Antibody substitutions against a non-heme iron oxygenase ferredoxin subunit

The target was the non-heme iron oxygenase ferredoxin subunit of an Acidobacteriota bacterium, with this sequence: MPFVPALPLSALPEGERVGIRLGGHEIVLFRVDGRIHAFEDRCPHLGARLSEVGHVRAGTVICVLHCAKFDLETGRVLAIPAEEDLVRFATRVVGGTIEVELGD

The starting antibody Fv was: VH: EVQLVESGGGLVQPGGSLRLSCAASGFTDDINFMHWVRQAPGKGLEWVASILVERGIISYADSVKGRFTISADTSKNTAYLQMNSLRAEDTAVYYCARLVLFELEDRVSPALAYWGQGTLVTVSS VL: DIQMTQSPSSLSASVGDRVTITCRASQSIYYFLAWYQQKPGSAPSLLIYSYSTLQSGVPSRFSGSRSGTDFTLTISSLQPEDFATYYCQQSRNALLLTFGQGTKVEIK

Predicted complex (target, then binder):
Amino acid sequence: MPFVPALPLSALPEGERVGIRLGGHEIVLFRVDGRIHAFEDRCPHLGARLSEVGHVRAGTVICVLHCAKFDLETGRVLAIPAEEDLVRFATRVVGGTIEVELGD
Amino acid sequence: EVQLVESGGGLVQPGGSLRLSCAASGFTDDINFMHWVRQAPGKGLEWVASILVERGIISYADSVKGRFTISADTSKNTAYLQMNSLRAEDTAVYYCARLVLFELEDRVSPALAYWGQGTLVTVSS
Amino acid sequence: DIQMTQSPSSLSASVGDRVTITCRASQSIYYFLAWYQQKPGSAPSLLIYSYSTLQSGVPSRFSGSRSGTDFTLTISSLQPEDFATYYCQQSRNALLLTFGQGTKVEIK
Repeated sequence: MPFVPALPLSALPEGERVGIRLGGHEIVLFRVDGRIHAFEDRCPHLGARLSEVGHVRAGTVICVLHCAKFDLETGRVLAIPAEEDLVRFATRVVGGTIEVELGD
Repeated sequence: EVQLVESGGGLVQPGGSLRLSCAASGFTDDINFMHWVRQAPGKGLEWVASILVERGIISYADSVKGRFTISADTSKNTAYLQMNSLRAEDTAVYYCARLVLFELEDRVSPALAYWGQGTLVTVSS
Repeated sequence: DIQMTQSPSSLSASVGDRVTITCRASQSIYYFLAWYQQKPGSAPSLLIYSYSTLQSGVPSRFSGSRSGTDFTLTISSLQPEDFATYYCQQSRNALLLTFGQGTKVEIK
């Protein structure tokens, strides 16, 4: 489905994260090694906002409050007791703007 | 070498105020959970307050809500506990402690891996 | 709120004894349990995390186990340096911790 403009690339420094509201979705963006990774901001384990408490380490996203762990590339769950994958969105950078494919 | 050093304890009258400091050094982990844990004379450990420093996310025990304020100054690698409206039951040794997220094969496990030496707060007329 | 009920509050034992200390959580805390040792005049030190994983430098006579919401610390053969107070602690939320009441292990 369509890619929607999210924010300027310059507004998301390398190694940082930001929560945005886009097209009725709450989305967290991570910038890691020059790549943008987008997920639903709500952690499926206990509902913490990954824009607030998500941390990227060694190719994973960790919810540091409840210790849920997910694969950065796919969103797949990697640690118990979390049981559900993150909802992942495709991204691209066009003309210095991060765009997100919302799928709806 | 990692260290946590508390300071600022002392004798204070009921209703008084005191500010504790916890200076941290030697830590390289970018996830910084700082906790205050107290122990009244002859009693067990009681968790008091915590902060996730980089995000300013804070929690308090019910026994101190509205009276104590936790904060941090990243430029000094120091956490603080501002204690107001002090009561006799606040008399304790106050420890600062750093929570580490241990990454195991199939889980992430938090624990208070580093502790300061403690600073004594006495609330007495 | 999650309560941790630790028992016994104290025990007397001899060098070489097997010692068992228990904690019960008021609700599921999964593997988010740690054990701490505290000697008089000193800060607590981390002994076990993830209910059964020994911290670096902790002797193998210490072990931890779990059955549902019941957690156990075992010292298989008590040594003179093990006379201390032991605390369990839950961390289901890393910003909201609860300790058990403590178990003082004294020399008989």

All structures and binding effects here were computed, and it would take experiments to confirm them.

Design 1 combined L:R92E and L:A94N. (H: and L: mark the antibody's heavy and light chains, each numbered sequentially; residues without a prefix are the target's.) L:R92 only grazed L46, L65 and H66, while L:A94 lay against L65 and shared a backbone hydrogen bond with it. In this variant, the predicted bond with the target was stronger than in the starting antibody, and it became the parent sequence. L:E92 stayed peripheral, but L:N94 kept the alanine's contacts and added a hydrogen bond to the backbone of V64. An amide suits an exposed loop backbone, so this may explain the gain, though the substitutions were not tested separately.

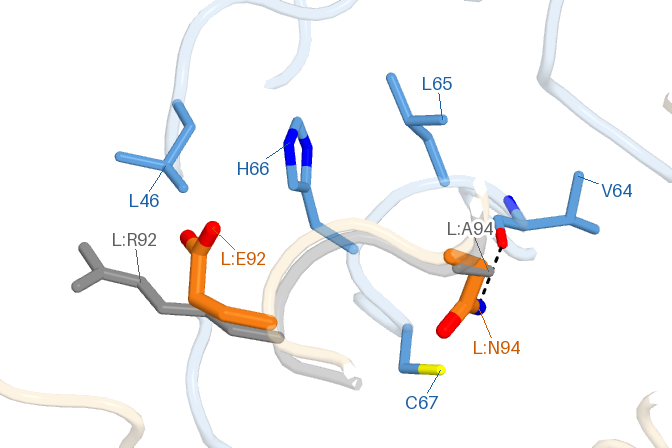
L:A94N and L:R92E beside L46 and V64 to C67, with old side chains in gray, new ones in orange and target residues in blue. Only one of the repeated predictions is pictured each time, with dashes for its possible hydrogen bonds; some don't hold up in repeat predictions, and the text doesn't count them.

Design 2 brought in H:D29A, H:R55E, H:I57N and H:P110L. H:D29 had a salt bridge with R57, H:R55 sat against the like-charged R17, H:I57 touched E52, and H:P110 touched C67. Against the target, this form was predicted to perform far worse than the parent sequence. H:E55 paired with R17 and H:L110 still met C67, but H:N57 hardly reached E52, and R57 lost its salt bridges to both H:D29 and H:E103. Those losses probably outweighed the new charge pair.

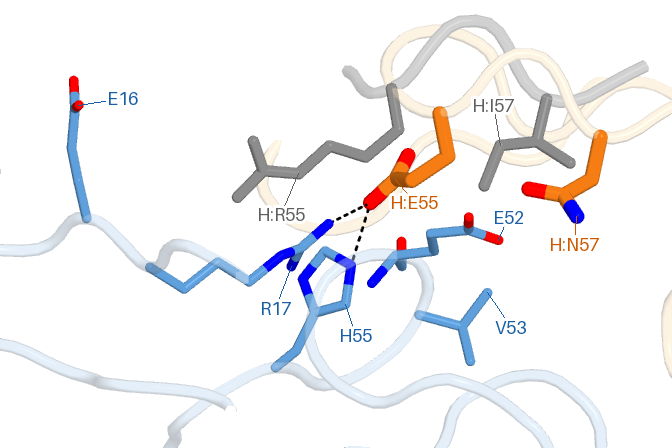
H:R55E and H:I57N near R17, E52, V53 and H55.

Design 3 tried H:I57S, at the E52 contact, and H:D106V, where the backbone was hydrogen-bonded to I80. Judged against the parent sequence, its predicted hold was neither firmer nor looser, so the parent stayed. H:S57 let go of the target, and H:V106 traded the backbone bond for contact with A79. New nonpolar packing, including H:V108 on I62, may have offset the losses.

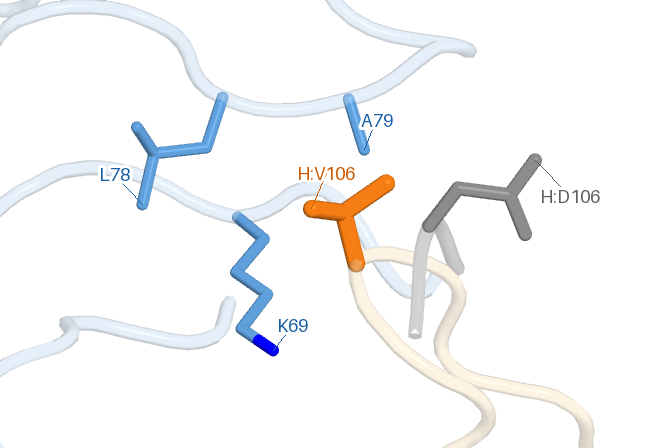
H:D106V near K69, L78 and A79, with the old binder overlaid on the new pose.

Design 4 put serine in two places, H:D29S and L:N93S, replacing a salt bridge partner of R57 and a residue resting on L65. The modelled bond with the target was weaker than in the parent sequence. Both serines made only glancing contact, and neighbouring H:D30 also lost its salt bridge with R57. Serine probably lacked the charge for one site and the reach for the other.

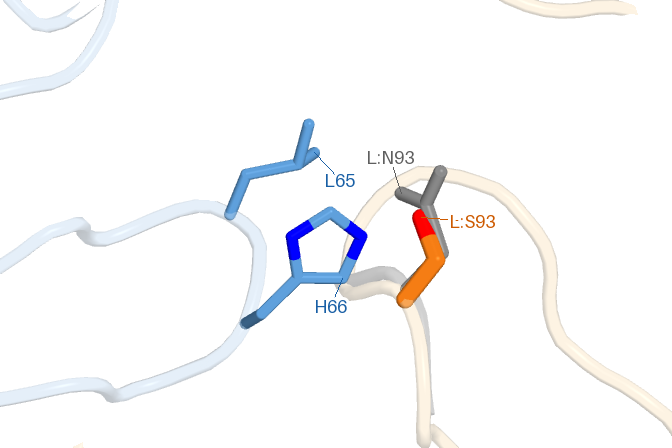
L:N93S beside L65 and H66.

Design 5 carried H:L52K, L:Y31L, L:F32M and L:N94H. H:L52 touched V64, the two aromatic rings together covered C67, I80 and P81, and L:N94 bonded to the backbone of V64 and L65. This form was predicted to perform far worse than the parent sequence. Its position on the target was too uncertain to read contacts from. Removing two rings while putting a charge near V64 could have disrupted the nonpolar interface, but no single culprit could be identified.

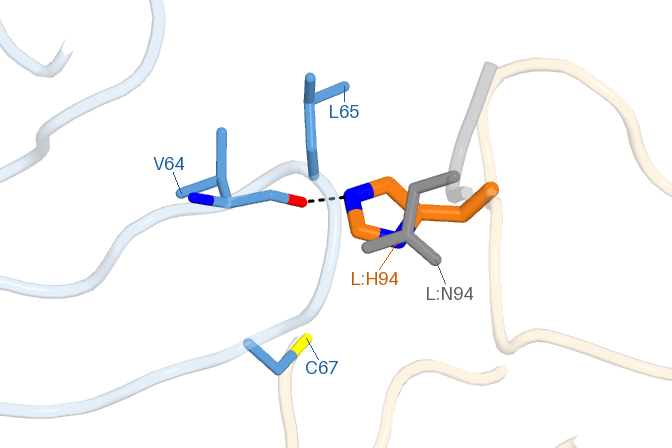
L:N94H with V64, L65 and C67.

Design 6 introduced two acids, H:I31D and L:N94E. H:I31 lay against H55, R57 and V64, and L:N94 held the backbone of V64 and L65. Compared with the parent sequence, the computed hold was far looser, and no reliable arrangement of the complex emerged. Carboxylates are costly to bury near a valine, and glutamate cannot donate a side-chain hydrogen bond as asparagine can, so either change could have hurt.

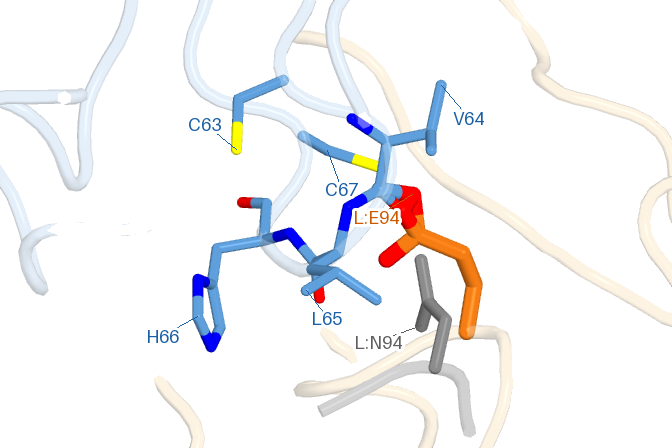
L:N94E alongside the target stretch from C63 to C67.

Design 7 paired H:E103T with L:E92I. H:E103 formed salt bridges with both R57 and K69, whereas L:E92 merely skimmed the target. In this variant, the predicted bond was much weaker than in the parent sequence. H:T103 hardly touched either basic residue, and L:I92 remained marginal. H:L104 and H:E105 gained backbone hydrogen bonds to K69, but these apparently could not replace an acid serving two positive charges.

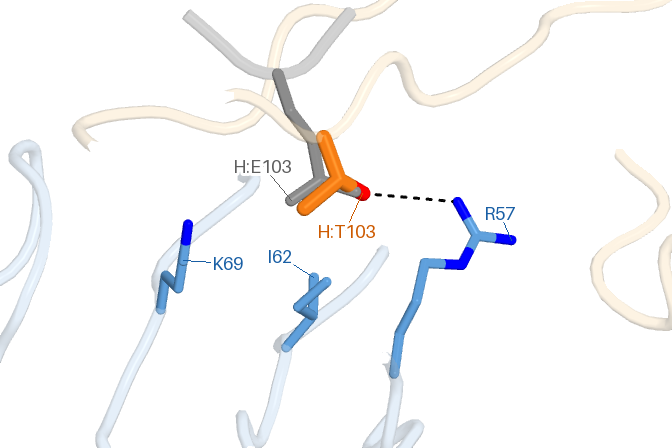
H:E103T among R57, I62 and K69.

Design 8 made the substitutions H:L52F, H:D106Y, L:F32R and L:N94S. The old residues contacted, respectively, V64, the I80 backbone, C67 with P81, and V64 with L65. This form was expected to perform worse than the parent sequence. H:F52 still met V64, and L:S94 kept hydrogen bonds to the loop backbone. However, H:Y106 lost the I80 bond, and L:R32 turned to H66, bonding to its backbone. With L:Y31 also leaving P81, poorer cover of the C67, I80 and P81 patch was a likely cause.

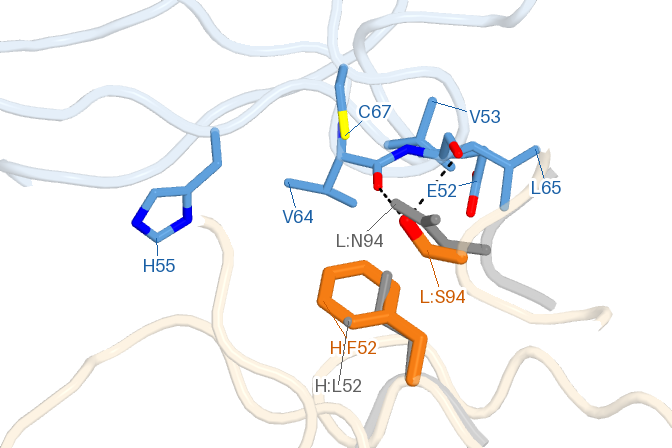
L:N94S and H:L52F with E52, V53, H55, V64, L65 and C67.

Design 9 enlarged two residues that rested on L65, through L:N93Q and L:L95W. Relative to the parent sequence, its predicted hold was looser. L:W95 reached both L65 and H66, but L:Q93 largely withdrew, and more distant contacts with V64, I80 and H45 disappeared. The added bulk may have nudged the antibody out of position.

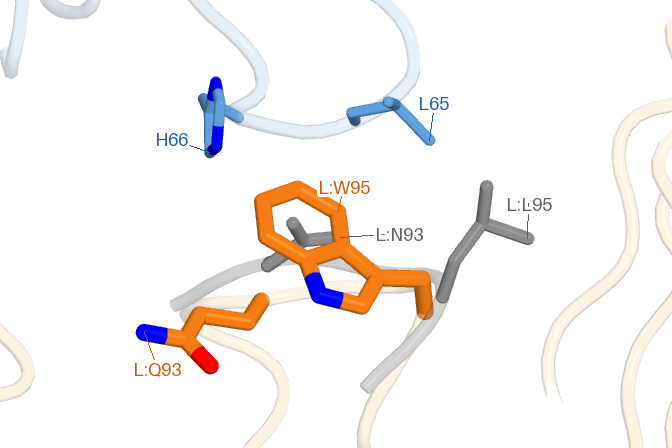
L:L95W and L:N93Q next to L65 and H66.

Design 10 exchanged two isoleucines for tyrosine, H:I31Y and H:I57Y. The first had touched H55, R57 and V64, and the second E52. The computed bond with the target was weaker than in the parent sequence. H:Y57 added contact with V53, but H:Y31 retained only R57, and H:E103 lost its salt bridge with K69. The rings perhaps fitted less well than the compact side chains they replaced.

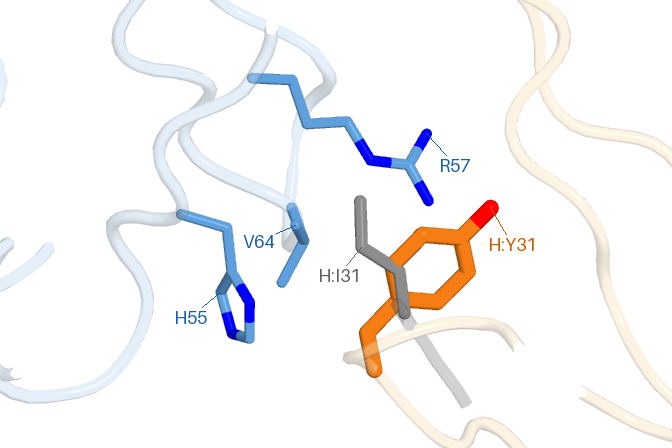
H:I31Y near H55, R57 and V64.

Design 11 combined H:R55D, H:R107I, L:Y30F and L:Y31W. H:R55 lay against R17, H:R107 against I80, and L:Y30 against H45 and P81. L:Y31 covered I80 and P81 and bonded to the I80 backbone. This form was predicted to perform worse than the parent sequence. H:D55 paired with R17 and both new rings kept P81, but H:I107 scarcely reached I80, and the hydrogen bonds to I80 from L:Y31 and H:D106 were gone. As in design 2, an acid at H:55 came with losses elsewhere that may have masked any benefit.

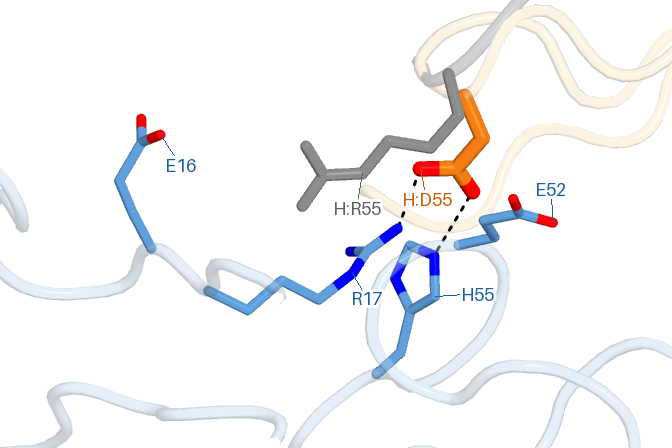
H:R55D near E16, R17, E52 and H55.

Design 12 introduced H:N32Y, H:E54D, H:D106E and L:Y30S. H:N32 and H:E54 had no lasting target contact, H:D106 made the backbone bond with I80, and L:Y30 touched H45 and P81. Judged against the parent sequence, the predicted hold was firmer, and this became the new parent. H:D54 formed a salt bridge with R17 and touched H55. H:E106 preserved the backbone bond, H:Y32 made no consistent contact, and L:S30 only brushed P81. The shorter acid at H:54 seemed better placed for R17, a plausible source of the gain, although all four changes arrived together.

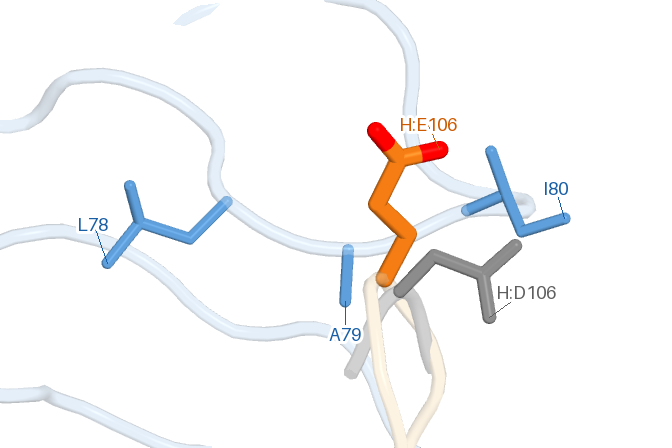
H:D106E beside L78, A79 and I80.

Design 13 tested H:F33W and L:N93T, whose original side chains rested on V64 and L65, respectively. The modelled bond with the target was far weaker than in the parent sequence. H:W33 bonded to the V64 backbone and reached L65, but L:T93 made little contact, and the salt bridge from H:D54 to R17 broke. The larger ring may have displaced the neighbouring heavy-chain loop, while threonine, like serine and glutamine before it, failed to keep the packing on L65.

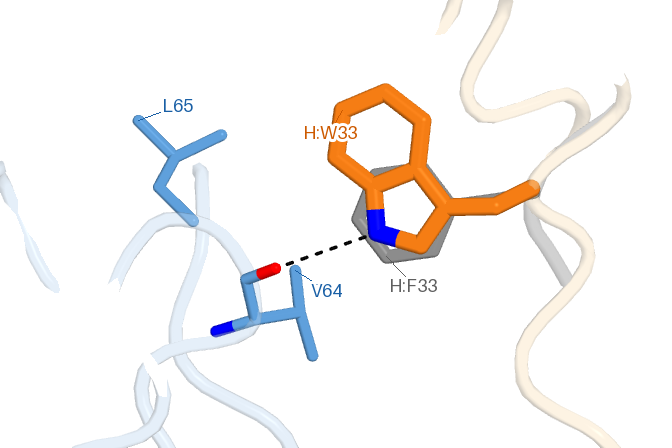
H:F33W beside V64 and L65.

Design 14 made the substitutions H:I58T and L:Y31H. H:I58 had no regular contact with the target, while L:Y31 covered I80 and P81 and bonded to the I80 backbone. This form was predicted to perform better than the parent sequence, and it took over as parent. H:T58 stayed off the target, and L:H31 kept only the packing on I80. Elsewhere, L:S30 settled on P81 and H:Y32 on H55 and V64, while H:I31 and H:L52 left V64. With this mix of gains and losses, the contacts did not clearly explain the improvement.

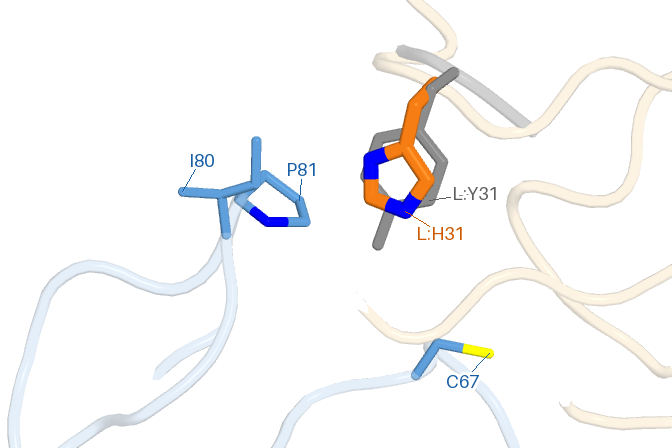
L:Y31H near C67, I80 and P81.

Design 15 combined H:E106D with L:E92P. H:E106 made the backbone bond with I80, and L:E92 sat at the fringe of L46, L65 and H66. The computed hold was about as firm as that of the parent sequence, which was retained. H:D106 made the same bond and L:P92 remained peripheral. This suggested that neither the acid's length at H:106 nor the charge at L:92 mattered much.

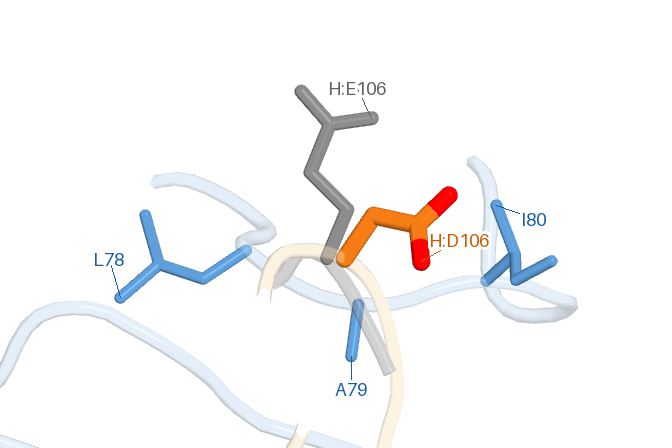
H:E106D next to L78, A79 and I80.

Design 16 carried H:V108T and L:N94D, both nearly preserving side-chain shape. H:V108 lay against C67 and K69, and L:N94 bonded to the backbone of V64 and L65. In this variant, the predicted bond was far weaker than in the parent sequence, and the antibody could not be placed with any certainty. Aspartate lacks the amide's hydrogen-bond donor, echoing the glutamate in design 6, though the hydroxyl introduced at a nonpolar contact may also have contributed.

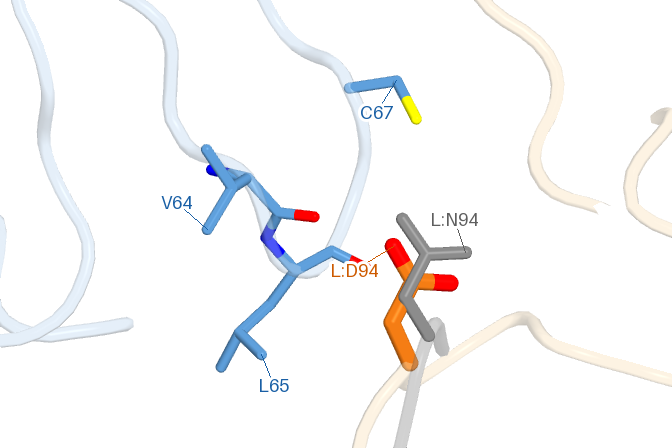
L:N94D with V64, L65 and C67.

Design 17 tried H:R107K, at a contact with I80, and L:F32I, where the ring spanned C67 and P81. This form was expected to perform worse than the parent sequence. H:K107 still touched I80, but L:I32 reached only C67, and L:S30 also left P81. Isoleucine was probably too small to span the patch, consistent with the poorer predictions for the other designs that replaced L:F32.

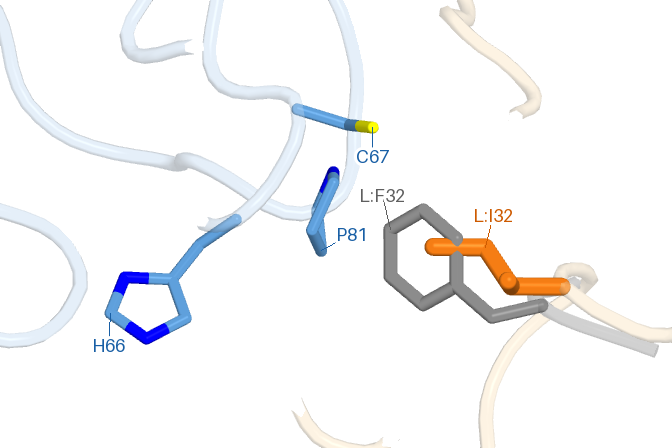
L:F32I near H66, C67 and P81.

The best overall was therefore design 14, which had a confidently modelled interface and was predicted to bind far better than the starting antibody. It carried L:R92E and L:A94N from design 1, H:N32Y, H:E54D, H:D106E and L:Y30S from design 12, and its own H:I58T and L:Y31H.

Its sequence was: VH: EVQLVESGGGLVQPGGSLRLSCAASGFTDDIYFMHWVRQAPGKGLEWVASILVDRGITSYADSVKGRFTISADTSKNTAYLQMNSLRAEDTAVYYCARLVLFELEERVSPALAYWGQGTLVTVSS VL: DIQMTQSPSSLSASVGDRVTITCRASQSISHFLAWYQQKPGSAPSLLIYSYSTLQSGVPSRFSGSRSGTDFTLTISSLQPEDFATYYCQQSENNLLLTFGQGTKVEIK

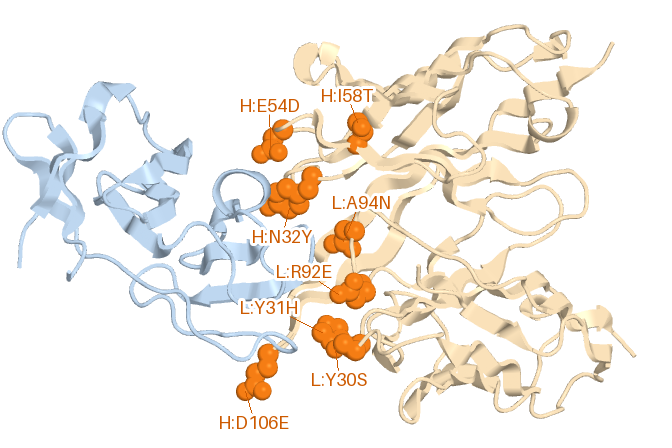
The whole final complex, with the target in pale blue, the antibody in pale orange, and side chains that differ from the start as orange spheres.

Taken together, the predictions favored close, mostly nonpolar packing around V64, L65, C67, I80 and P81. H:Y32, H:F33 and H:L101 covered V64, L:N93 and L:L95 met L65, and H:V108 and H:P110 lay on C67. A phenylalanine at L:32 spanned C67 and P81, while L:H31 and H:R107 touched I80. The exposed backbone of V64 and L65 suited a small, neutral hydrogen-bond donor, asparagine at L:94. The basic residues suited well-placed acids, with H:E103 between R57 and K69 and H:D54 facing R17. There was more latitude at H:106 and L:92.

Since every design changed several residues, the cautions apply to combinations. The predictions disfavored those that put an acid at L:94, removed the acid at H:29 or H:103, replaced L:F32 or L:N93, or added bulk at H:31, H:33 or L:95. A new salt bridge or hydrogen bond generally did not pay when established contacts were lost along with it.